Biochemist: The target is a DUF2795 domain-containing protein from Methanoculleus, possibly just one domain of it. Its site mixes greasy helical surface with acids and bases. How does an antibody cover the first while satisfying the charges?

Target: MEVIETALPTAMTNSRIHEYLREAPYPATRQALVDRARKTGAPGDILRALERLPERLYASPDAVIETIGMLV

Starting antibody Fv: VH: EVQLVESGGGLVQPGGSLRLSCAASGFSISDYAIHWVRQAPGKGLEWVAYIDLDVDTISYADSVKGRFTISADTSKNTAYLQMNSLRAEDTAVYYCARDLSEFLRVFAYWGQGTLVTVSS VL: DIQMTQSPSSLSASVGDRVTITCRASQSIYSFLAWYQQKPGKAPKLLIYSASNLQSGVPSRFSGSRSGTDFTLTISSLQPEDFATYYCQQGLWFQDTLTFGQGTKVEIK

Structure prediction before any mutation:
């Protein structure tokens, strides 16, 4: 598995997606992200975004969010 | 082919009301958010509102909160913008637009626009 | 709200010129930035999404780049059909609001 890291500055607090990413076991697999988000009641759009992530290790919530921005 | 067709624009007095329609074809409005974006004469683009039926979410720009209501009728595949308490600054061409995908709030598809003029 | 500050407000250029338009976000928007072209009397046309990805059917002379919260649209060799107004737009899908830059009008010199 490839580990994805980002050094981009975080300017977003209280984002609804951060609520569901905060407690995942980083570095996290796609399945770990989905499982944690489902357990904490994430809405369908967040779950679908996580389910479409490439099979890689994600170093942080910012790495996850940046990767979602590349999905089409 | 994805298409969006706005209708319902016209001339209205300040304080009046108007309802805009956005008829969609080539996709289901249950699957993508529909946005309203307006442009005052000679001015830039201003996002107004969206409705996302998949997650039952609606949002408005501060400039229209409490006065405008976005809604949808899936049986007609049509979104609506009910505009109340209209002001001169609401004068604009109103476009409806659809996201490129559910994860990208980027407007690949636009209607032709409908003009709303608020004037005495 | 996230503010998008676009510069310049207008510019004059000749066919064949390299044109650069910039847009700065008031806070991080990751790569969730789009560029649009609009001609008078027409709806905007999507050029670039996710900061640097070219929309289908858009000529390769258009490109986008990002450095932190600064975003750039470049037209490598301006063509007669490129005289238009250009807008940036932030589109964080997990946020409630969307905002546009104020626009850059590209005029013939």
């Amino acid at each position: 598995m490839e580990v994805i890291e980002t050094a981009l500055p975080t300017a977003m607090t209280n984002s609804r997606i951060h609520e569901y990413l905060r407690e995942a076991p980083y570095p996290a697999t796609r399945q770990a992200l989905v499982d944690r988000a489902r357990k904490t009641g994430a809405p369908g759009d967040i779950l679908r975004a996580l389910e479409r992530l490439p099979e890689r290790l994600y170093a942080s919530p910012d790495a996850v969010i940046e990767t979602i921005g590349m999905l089409v | 082919e994805v298409q969006l067709v706005e209708s319902g624009g016209g001339l209205v007095q300040p304080g009046g009301s108007l309802r805009l329609s956005c008829a969609a074809s080539g996709f289901s409005i249950s699957d993508y958010a529909i946005h309203w974006v307006r442009q005052a004469p000679g001015k830039g683009l201003e996002w107004v509102a969206y409705i996302d039926l998949d997650v039952d979410t609606i949002s408005y720009a501060d400039s229209v909160k409490g006065r405008f209501t976005i809604s949808a009728d899936t049986s007609k595949n049509t979104a609506y913008l009910q505009m109340n308490s209209l002001r001169a600054e609401d004068t604009a061409v109103y476009y409806c637009a659809r996201d490129l995908s559910e994860f990208l709030r980027v407007f690949a598809y636009w209607g032709q626009g409908t003009l709303v003029t608020v004037s005495s | 709200d996230i503010q998008m500050t676009q510069s310049p407000s207008s510019l004059s250029a000749s066919v064949g010129d390299r044109v650069t338009i910039t847009c700065r976000a008031s806070q991080s928007i990751y790569s969730f930035l789009a560029w649009y072209q609009q001609k008078p009397g027409k709806a905007p046309k999507l050029l670039i999404y996710s900061a640097s990805n070219l929309q289908s059917g858009v000529p390769s002379r258009f490109s986008g780049s990002r450095s932190g919260t600064d975003f750039t649209l470049t037209i490598s060799s301006l063509q007669p059909e490129d005289f238009a107004t250009y807008y940036c737009q932030q589109g964080l899908w997990f946020q409630d609001t969307l905002t546009f830059g104020q626009g850059t009008k590209v005029e013939i010199k």

Structural biologist: Every structure and outcome here is computed, with nothing measured. Numbering runs sequentially along each chain. HC and LC mark the antibody's heavy and light chains, and unmarked residues are the target's.

Biochemist: Round one changes HC leucine 104 to asparagine, in CDR-H3, where it rests on Gly69 and Val72.

Structural biologist: That is predicted to be harmless, with no gain either. A hydrogen bond to the Leu71 backbone may offset the lost packing. The starting design remains the current lead.

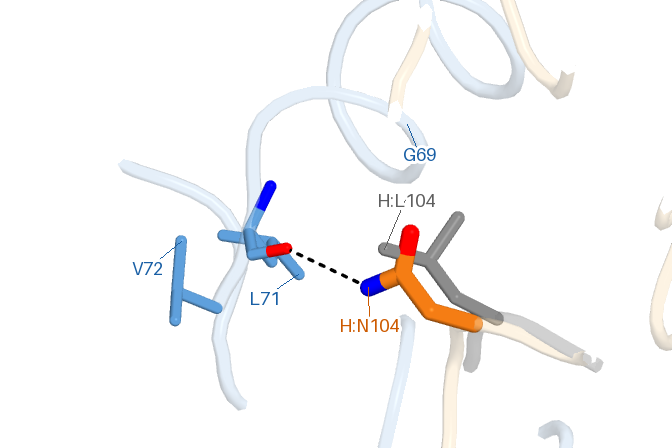
HC leucine 104 to asparagine near Gly69, Leu71 and Val72, with old side chains gray, new ones orange and target residues blue. These views use one predicted model apiece and draw its polar contacts as dashes; the discussion ignores those that don't recur across predictions.

Biochemist: What about LC glutamine 95 to serine with LC aspartate 96 to arginine, in CDR-L3? The glutamine grazes Met12, and the aspartate has no steady partner.

Structural biologist: The pair is predicted to be helpful and becomes the current lead. The pose shifts: LC Ser95 makes a backbone hydrogen bond to Asn14, while LC Arg96 touches Thr13 and pairs with Asp45. HC Asp52 also gains a salt bridge to Arg48. Better charge matching is plausible, though neither mutation is isolated.

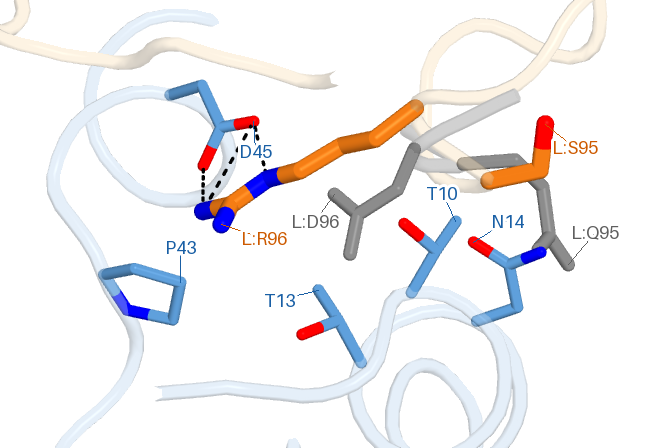
LC glutamine 95 to serine and aspartate 96 to arginine near Thr13, Asn14 and Asp45.

Biochemist: Round three combines HC valine 55 to isoleucine, HC aspartate 56 to glycine, LC serine 95 to glutamine and LC threonine 97 to arginine. The valine covers Gly44, Asp45 and Arg48, the aspartate lacks steady contacts, the serine bonds to Asn14, and the threonine brushes it.

Structural biologist: The calculation strongly disfavors them. No reliable pose emerges, so contacts cannot explain why.

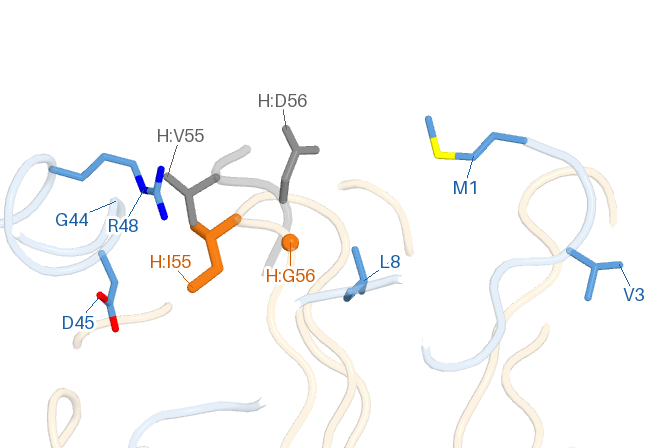
HC valine 55 to isoleucine and aspartate 56 to glycine near Gly44, Asp45 and Arg48.

Biochemist: Next come HC valine 55 to phenylalanine, HC glutamate 102 to glutamine, LC tryptophan 93 to phenylalanine and LC serine 95 to asparagine. The glutamate pairs with Arg52, and the tryptophan sits among Ile17, Ile46, Ala49, Ile65 and Ile68.

Structural biologist: This set is computed to be unfavorable. LC Phe93 keeps only Ala49 and Ile68, and the salt bridges from HC 102 to Arg52 and HC Asp52 to Arg48 disappear. Any of these losses could contribute.

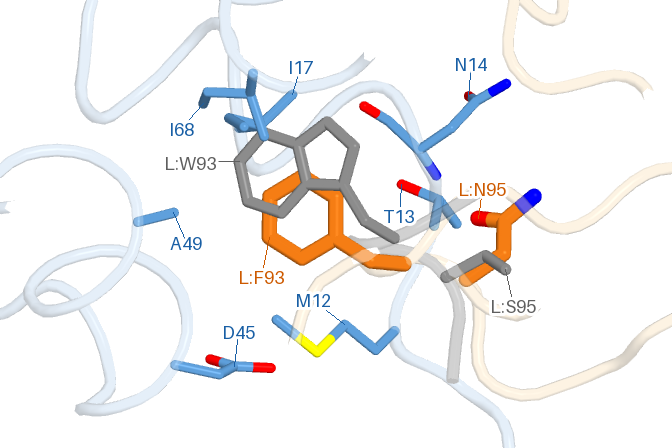
LC tryptophan 93 to phenylalanine and serine 95 to asparagine near Asn14, Ala49 and Ile68.

Biochemist: And LC serine 31 to valine, in CDR-L1? The serine just skims Glu66.

Structural biologist: It is predicted to be harmful. Valine reaches Gly69 and Met70, but the pose moves, and HC Asp52 and HC Val55 lose Arg48. Those distant losses may outweigh the local gain.

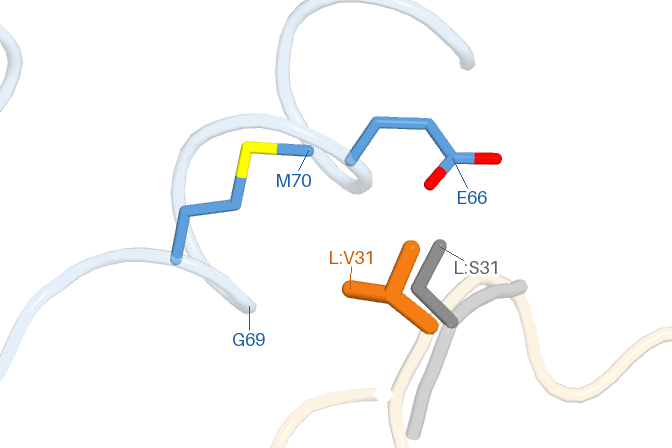
LC serine 31 to valine near Glu66, Gly69 and Met70.

Biochemist: Round six takes HC valine 55 to glycine, at its CDR-H2 seat on Gly44, Asp45 and Arg48.

Structural biologist: The calculation disfavors it. Glycine hardly reaches Asp45, and HC Asp52 and HC Phe103 let go of Arg48. Valine's compact side chain probably steadies that cluster.

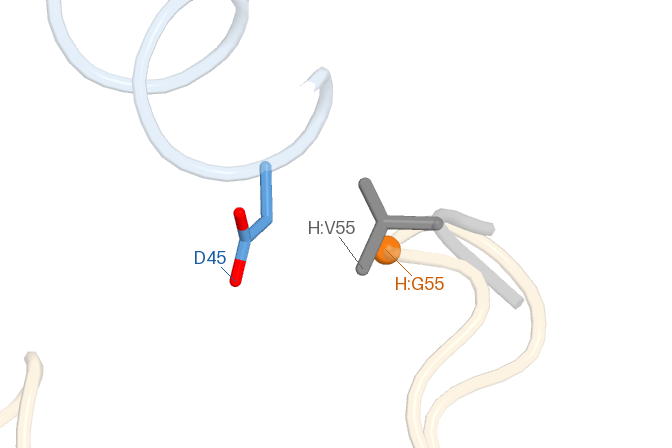
HC valine 55 to glycine near Asp45.

Biochemist: Then HC threonine 57 to proline, HC phenylalanine 103 to proline, HC arginine 105 to glycine and LC serine 50 to asparagine? The phenylalanine lies on Arg48, Ala49 and Arg52, and the arginine is near the like-charged Arg48. The threonine grazes Asp45, the serine Gly69.

Structural biologist: They are predicted to be very harmful, leaving no trustworthy pose. Prolines and glycine could reshape the loops, but the cause is unresolved.

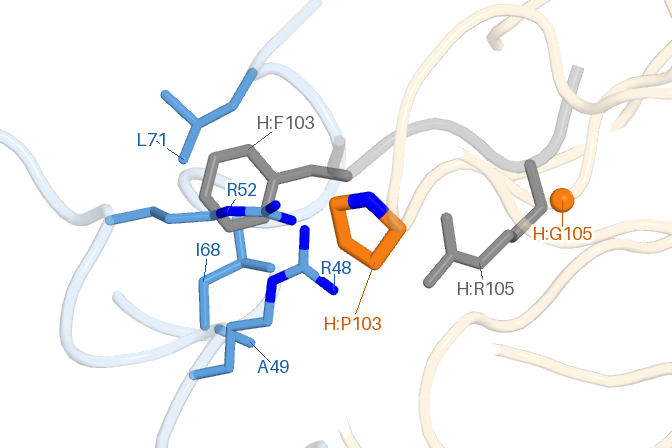
HC phenylalanine 103 to proline and arginine 105 to glycine near Arg48, Ala49 and Arg52.

Biochemist: How does LC tryptophan 93 to tyrosine fare, among those isoleucines and Ala49?

Structural biologist: It is computed to be unfavorable. Tyrosine hydrogen-bonds to Arg48 and the Asp45 backbone but abandons the isoleucines. The pose shifts, and LC Arg96 loses Asp45. The hydroxyl may draw the ring toward polar partners.

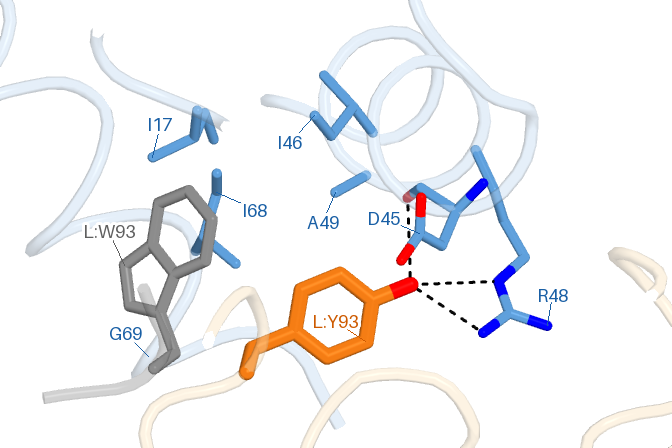
LC tryptophan 93 to tyrosine near Asp45, Arg48 and Ala49.

Biochemist: And LC tryptophan 93 to phenylalanine alone, in the same pocket?

Structural biologist: The calculation favors it, making this the current lead. The ring retains Ile17, Ile46, Ala49 and Ile68, while LC Phe32 gains Ile68 and LC Phe94 gains Ile46. A smaller, wholly nonpolar ring seems to let its neighbors close in. Round four's setback therefore probably involves the accompanying mutations.

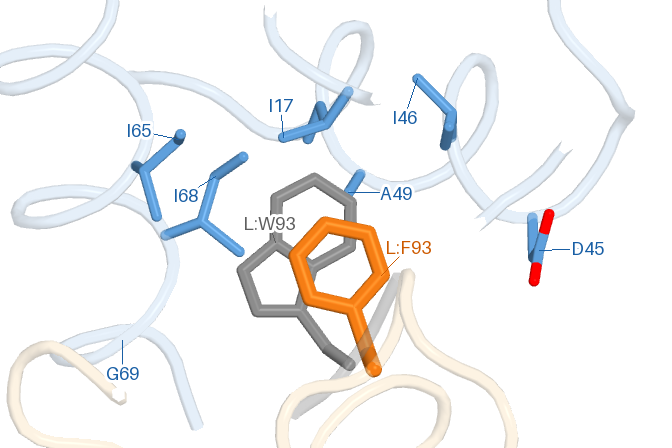
LC tryptophan 93 to phenylalanine near Ile17, Ile46, Ala49 and Ile68.

Biochemist: Round ten pairs HC aspartate 56 to glycine with LC arginine 96 to serine. The aspartate has no steady partner, and the arginine bridges to Asp45.

Structural biologist: That is computed to be highly unfavorable. The bridge goes, HC Asp52 and HC Val55 lose Arg48, and CDR-H2 picks up backbone bonds to Pro9 and Ala11. Losing the charge pair is a likely cause, though the glycine may contribute.

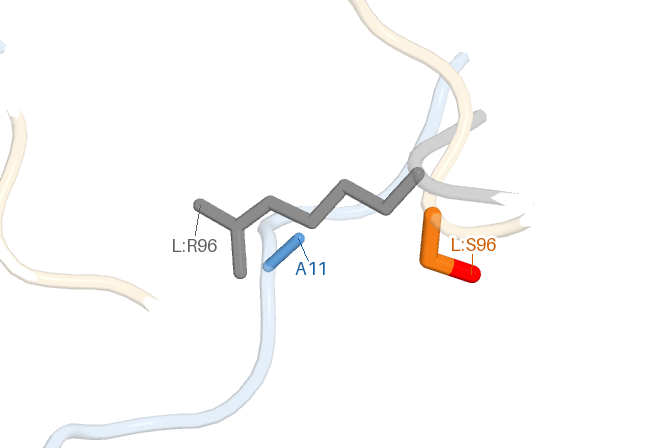
LC arginine 96 to serine near Ala11.

Biochemist: What of HC threonine 57 to isoleucine, HC glutamate 102 to valine, LC serine 31 to valine and LC phenylalanine 94 to tyrosine? The threonine has no steady contact, and the glutamate holds Arg52 plus a backbone bond with Arg48. The serine brushes Glu66 and Met70, and the phenylalanine meets Ile17, Ile46 and Ile65.

Structural biologist: Together they are predicted to be helpful, and all four enter the current lead. HC Ile57 packs against Asp45. HC Val102 gives up Arg52 but keeps the backbone bond and leans on Arg48. LC Val31 covers Gly69 and Met70, and LC Tyr94 trades Ile65 for Ser15. Added packing may explain it, since even charged residues offer carbon surface. LC Val31, disfavored alone earlier, may be helped by its new context or simply carried along.

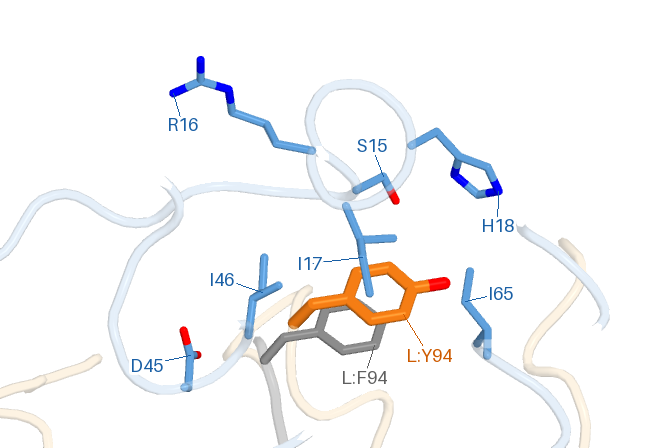
LC phenylalanine 94 to tyrosine near Ser15, Ile17, Ile46 and Ile65.

Biochemist: Round twelve brings HC isoleucine 57 to aspartate, HC isoleucine 58 to tyrosine, LC tyrosine 94 to histidine and LC serine 95 to lysine. The isoleucines touch Asp45 and Leu8 respectively, the tyrosine touches Ser15, Ile17 and Ile46, and the serine skims residues 12 to 14.

Structural biologist: These are heavily disfavored by the calculation, with no dependable pose. An aspartate beside Asp45 could repel it, but that is conjecture.

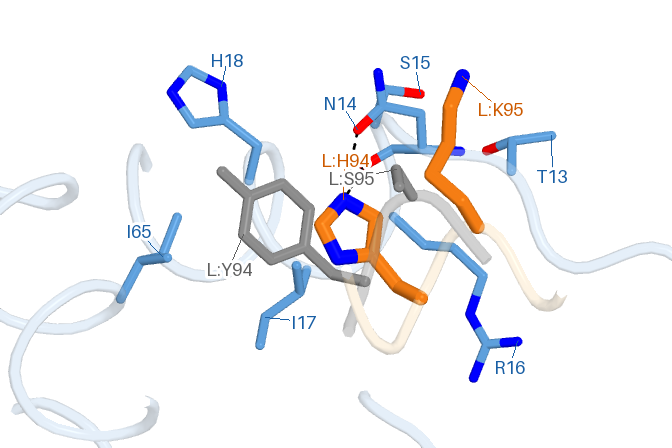
LC tyrosine 94 to histidine and serine 95 to lysine near Asn14, Ser15 and Ile17.

Biochemist: And HC phenylalanine 103 to leucine? The ring now spans Arg48, Ala49, Arg52, Leu71 and Val72.

Structural biologist: That mutation is predicted to be harmful. Leucine gains Ile68 but misses Arg48 and Val72, and HC Asp52 and HC Val102 lose their bonds to Arg48. A broad, flat ring apparently spans this surface better.

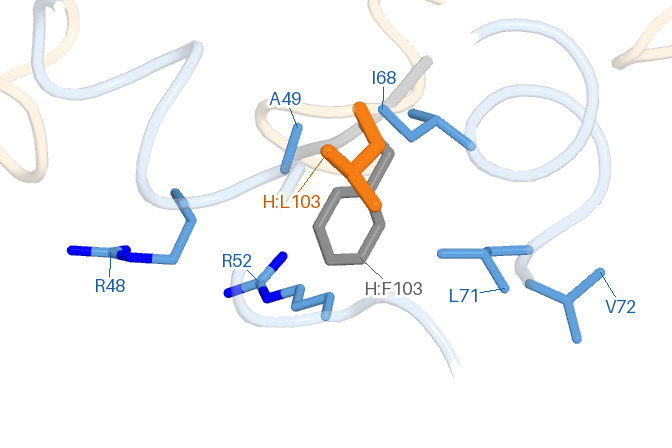
HC phenylalanine 103 to leucine near Arg48, Arg52, Leu71 and Val72.

Biochemist: Consider LC phenylalanine 32 to leucine with LC tyrosine 94 to threonine. The former covers Ile65, Ile68 and Gly69, the latter Ser15, Ile17 and Ile46.

Structural biologist: The pair is computed to be very unfavorable, and the pose becomes uncertain. Both rings give way to smaller groups, perhaps leaving the isoleucines poorly covered.

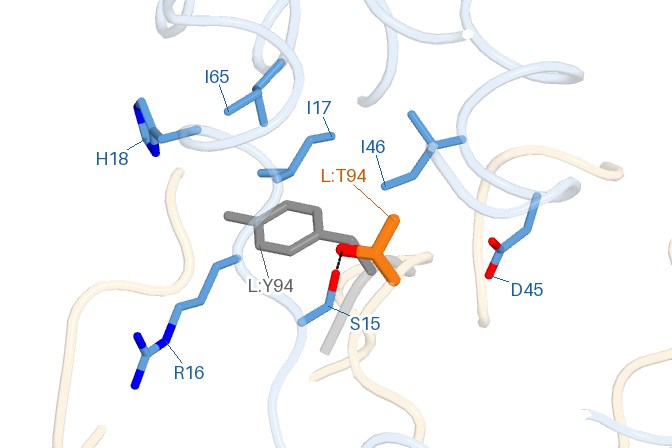
LC tyrosine 94 to threonine near Ser15, Ile17 and Ile46.

Biochemist: Round fifteen has HC valine 102 to proline, HC phenylalanine 103 to leucine, LC tyrosine 30 to leucine and LC tyrosine 94 to arginine. The HC pair touches Arg48 and LC Tyr94 meets the isoleucines, while LC Tyr30 hydrogen-bonds to His18 and Asp62 and lies on Ile65 and Glu66.

Structural biologist: The calculation strongly disfavors this and gives no credible pose. Losing three aromatic rings may be too much, though the proline could also matter.

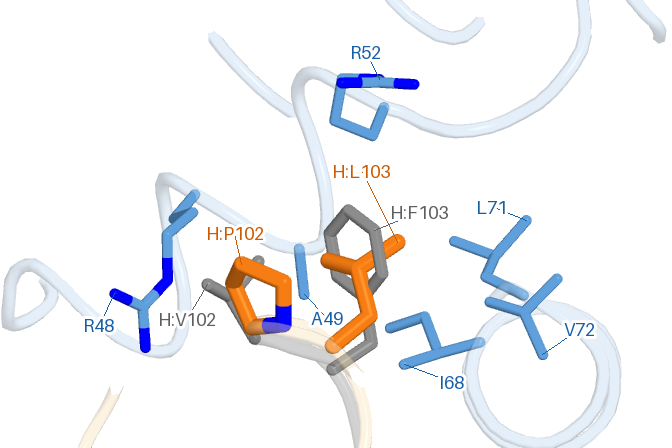
HC valine 102 to proline and phenylalanine 103 to leucine near Arg48, Ala49 and Arg52.

Biochemist: What about LC phenylalanine 32 to leucine with LC serine 50 to phenylalanine? Both meet Gly69, the serine by hydrogen-bonding to its backbone.

Structural biologist: They are predicted to be severely harmful, without a reliable pose. Crowding at LC 50 is possible. LC Leu32 also recurs from round fourteen, but is never seen alone.

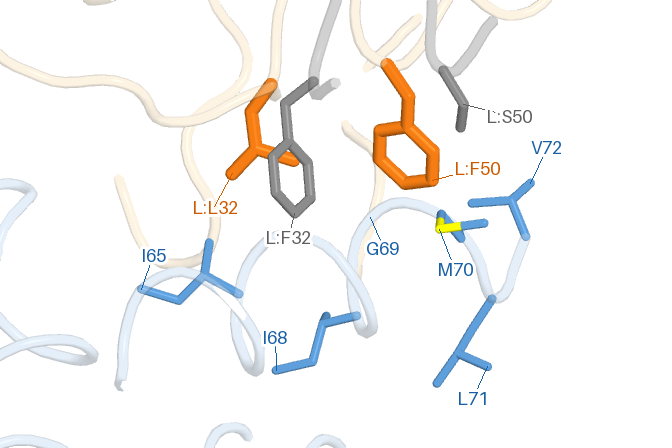
LC phenylalanine 32 to leucine and serine 50 to phenylalanine near Ile65, Ile68 and Gly69.

Biochemist: And LC phenylalanine 93 to threonine with LC arginine 96 to glycine? One fills the isoleucine pocket, and the other touches Met12 and Pro43 while bridging to Asp45.

Structural biologist: That is computed to be deeply unfavorable. No pose is convincing, presumably because a nonpolar anchor and a charge pair vanish together.

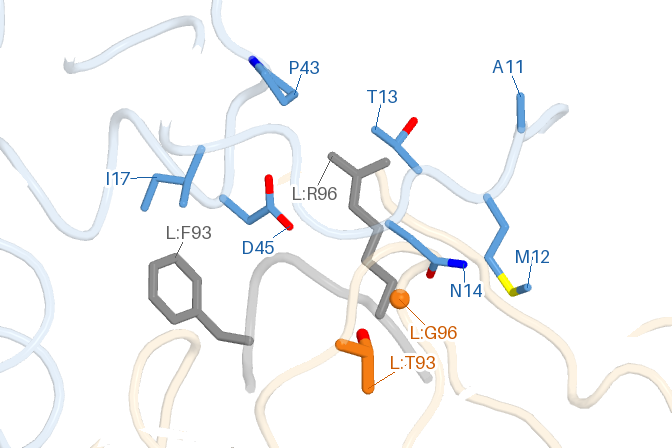
LC phenylalanine 93 to threonine and arginine 96 to glycine near Ile17, Pro43 and Asp45.

Biochemist: Round eighteen returns HC isoleucine 57 to threonine, where it packs on Asp45.

Structural biologist: This is strongly disfavored by the calculation. Threonine only brushes Leu8, Pro9 and Ala11, and LC Arg96 loses Pro43 and Asp45. This isolates HC Ile57 as important in the current lead, probably by supporting that salt bridge.

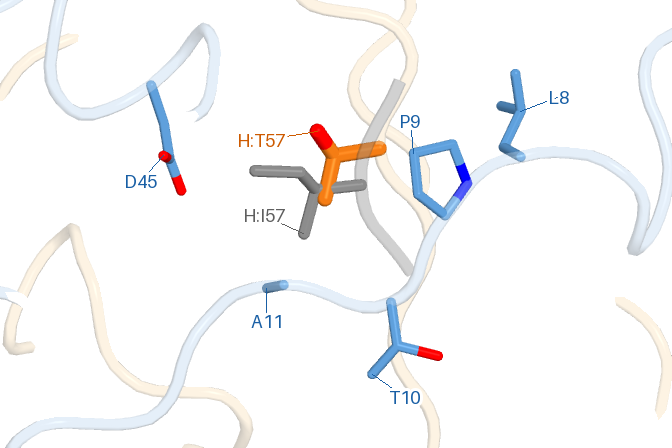
HC isoleucine 57 to threonine near Leu8, Pro9, Ala11 and Asp45.

Biochemist: Which design comes out best overall?

Structural biologist: The one from round eleven, which includes the mutations of rounds two and nine. It is predicted to be far better than the start, with a confidently modelled interface.

Its sequence: VH: EVQLVESGGGLVQPGGSLRLSCAASGFSISDYAIHWVRQAPGKGLEWVAYIDLDVDIISYADSVKGRFTISADTSKNTAYLQMNSLRAEDTAVYYCARDLSVFLRVFAYWGQGTLVTVSS VL: DIQMTQSPSSLSASVGDRVTITCRASQSIYVFLAWYQQKPGKAPKLLIYSASNLQSGVPSRFSGSRSGTDFTLTISSLQPEDFATYYCQQGLFYSRTLTFGQGTKVEIK

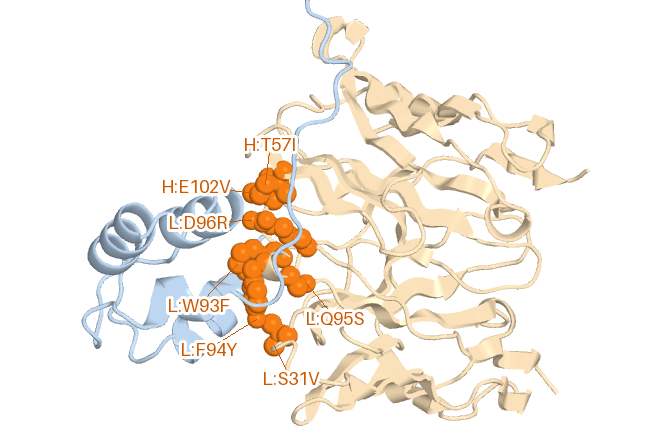
The final complex, target pale blue and antibody pale orange, with side chains that differ from the start as orange spheres.

Biochemist: So what does this target want from a binder?

Structural biologist: The predictions favor a nonpolar center, with phenylalanine at LC 93 among Ile17, Ile46 and Ile68, and at HC 103 stretching from Arg48 to Val72. Rings at LC 30, 32 and 94 also seem worth keeping, though they only change in combinations.

At the charged rim, they favor arginine at LC 96 opposite Asp45, branched nonpolar side chains at HC 55 and 57, and aspartates at HC 52 and 54 facing Arg48. They disfavor tyrosine at LC 93, shrinking HC 55, 57 or 103, and gaining a local contact at the expense of those salt bridges.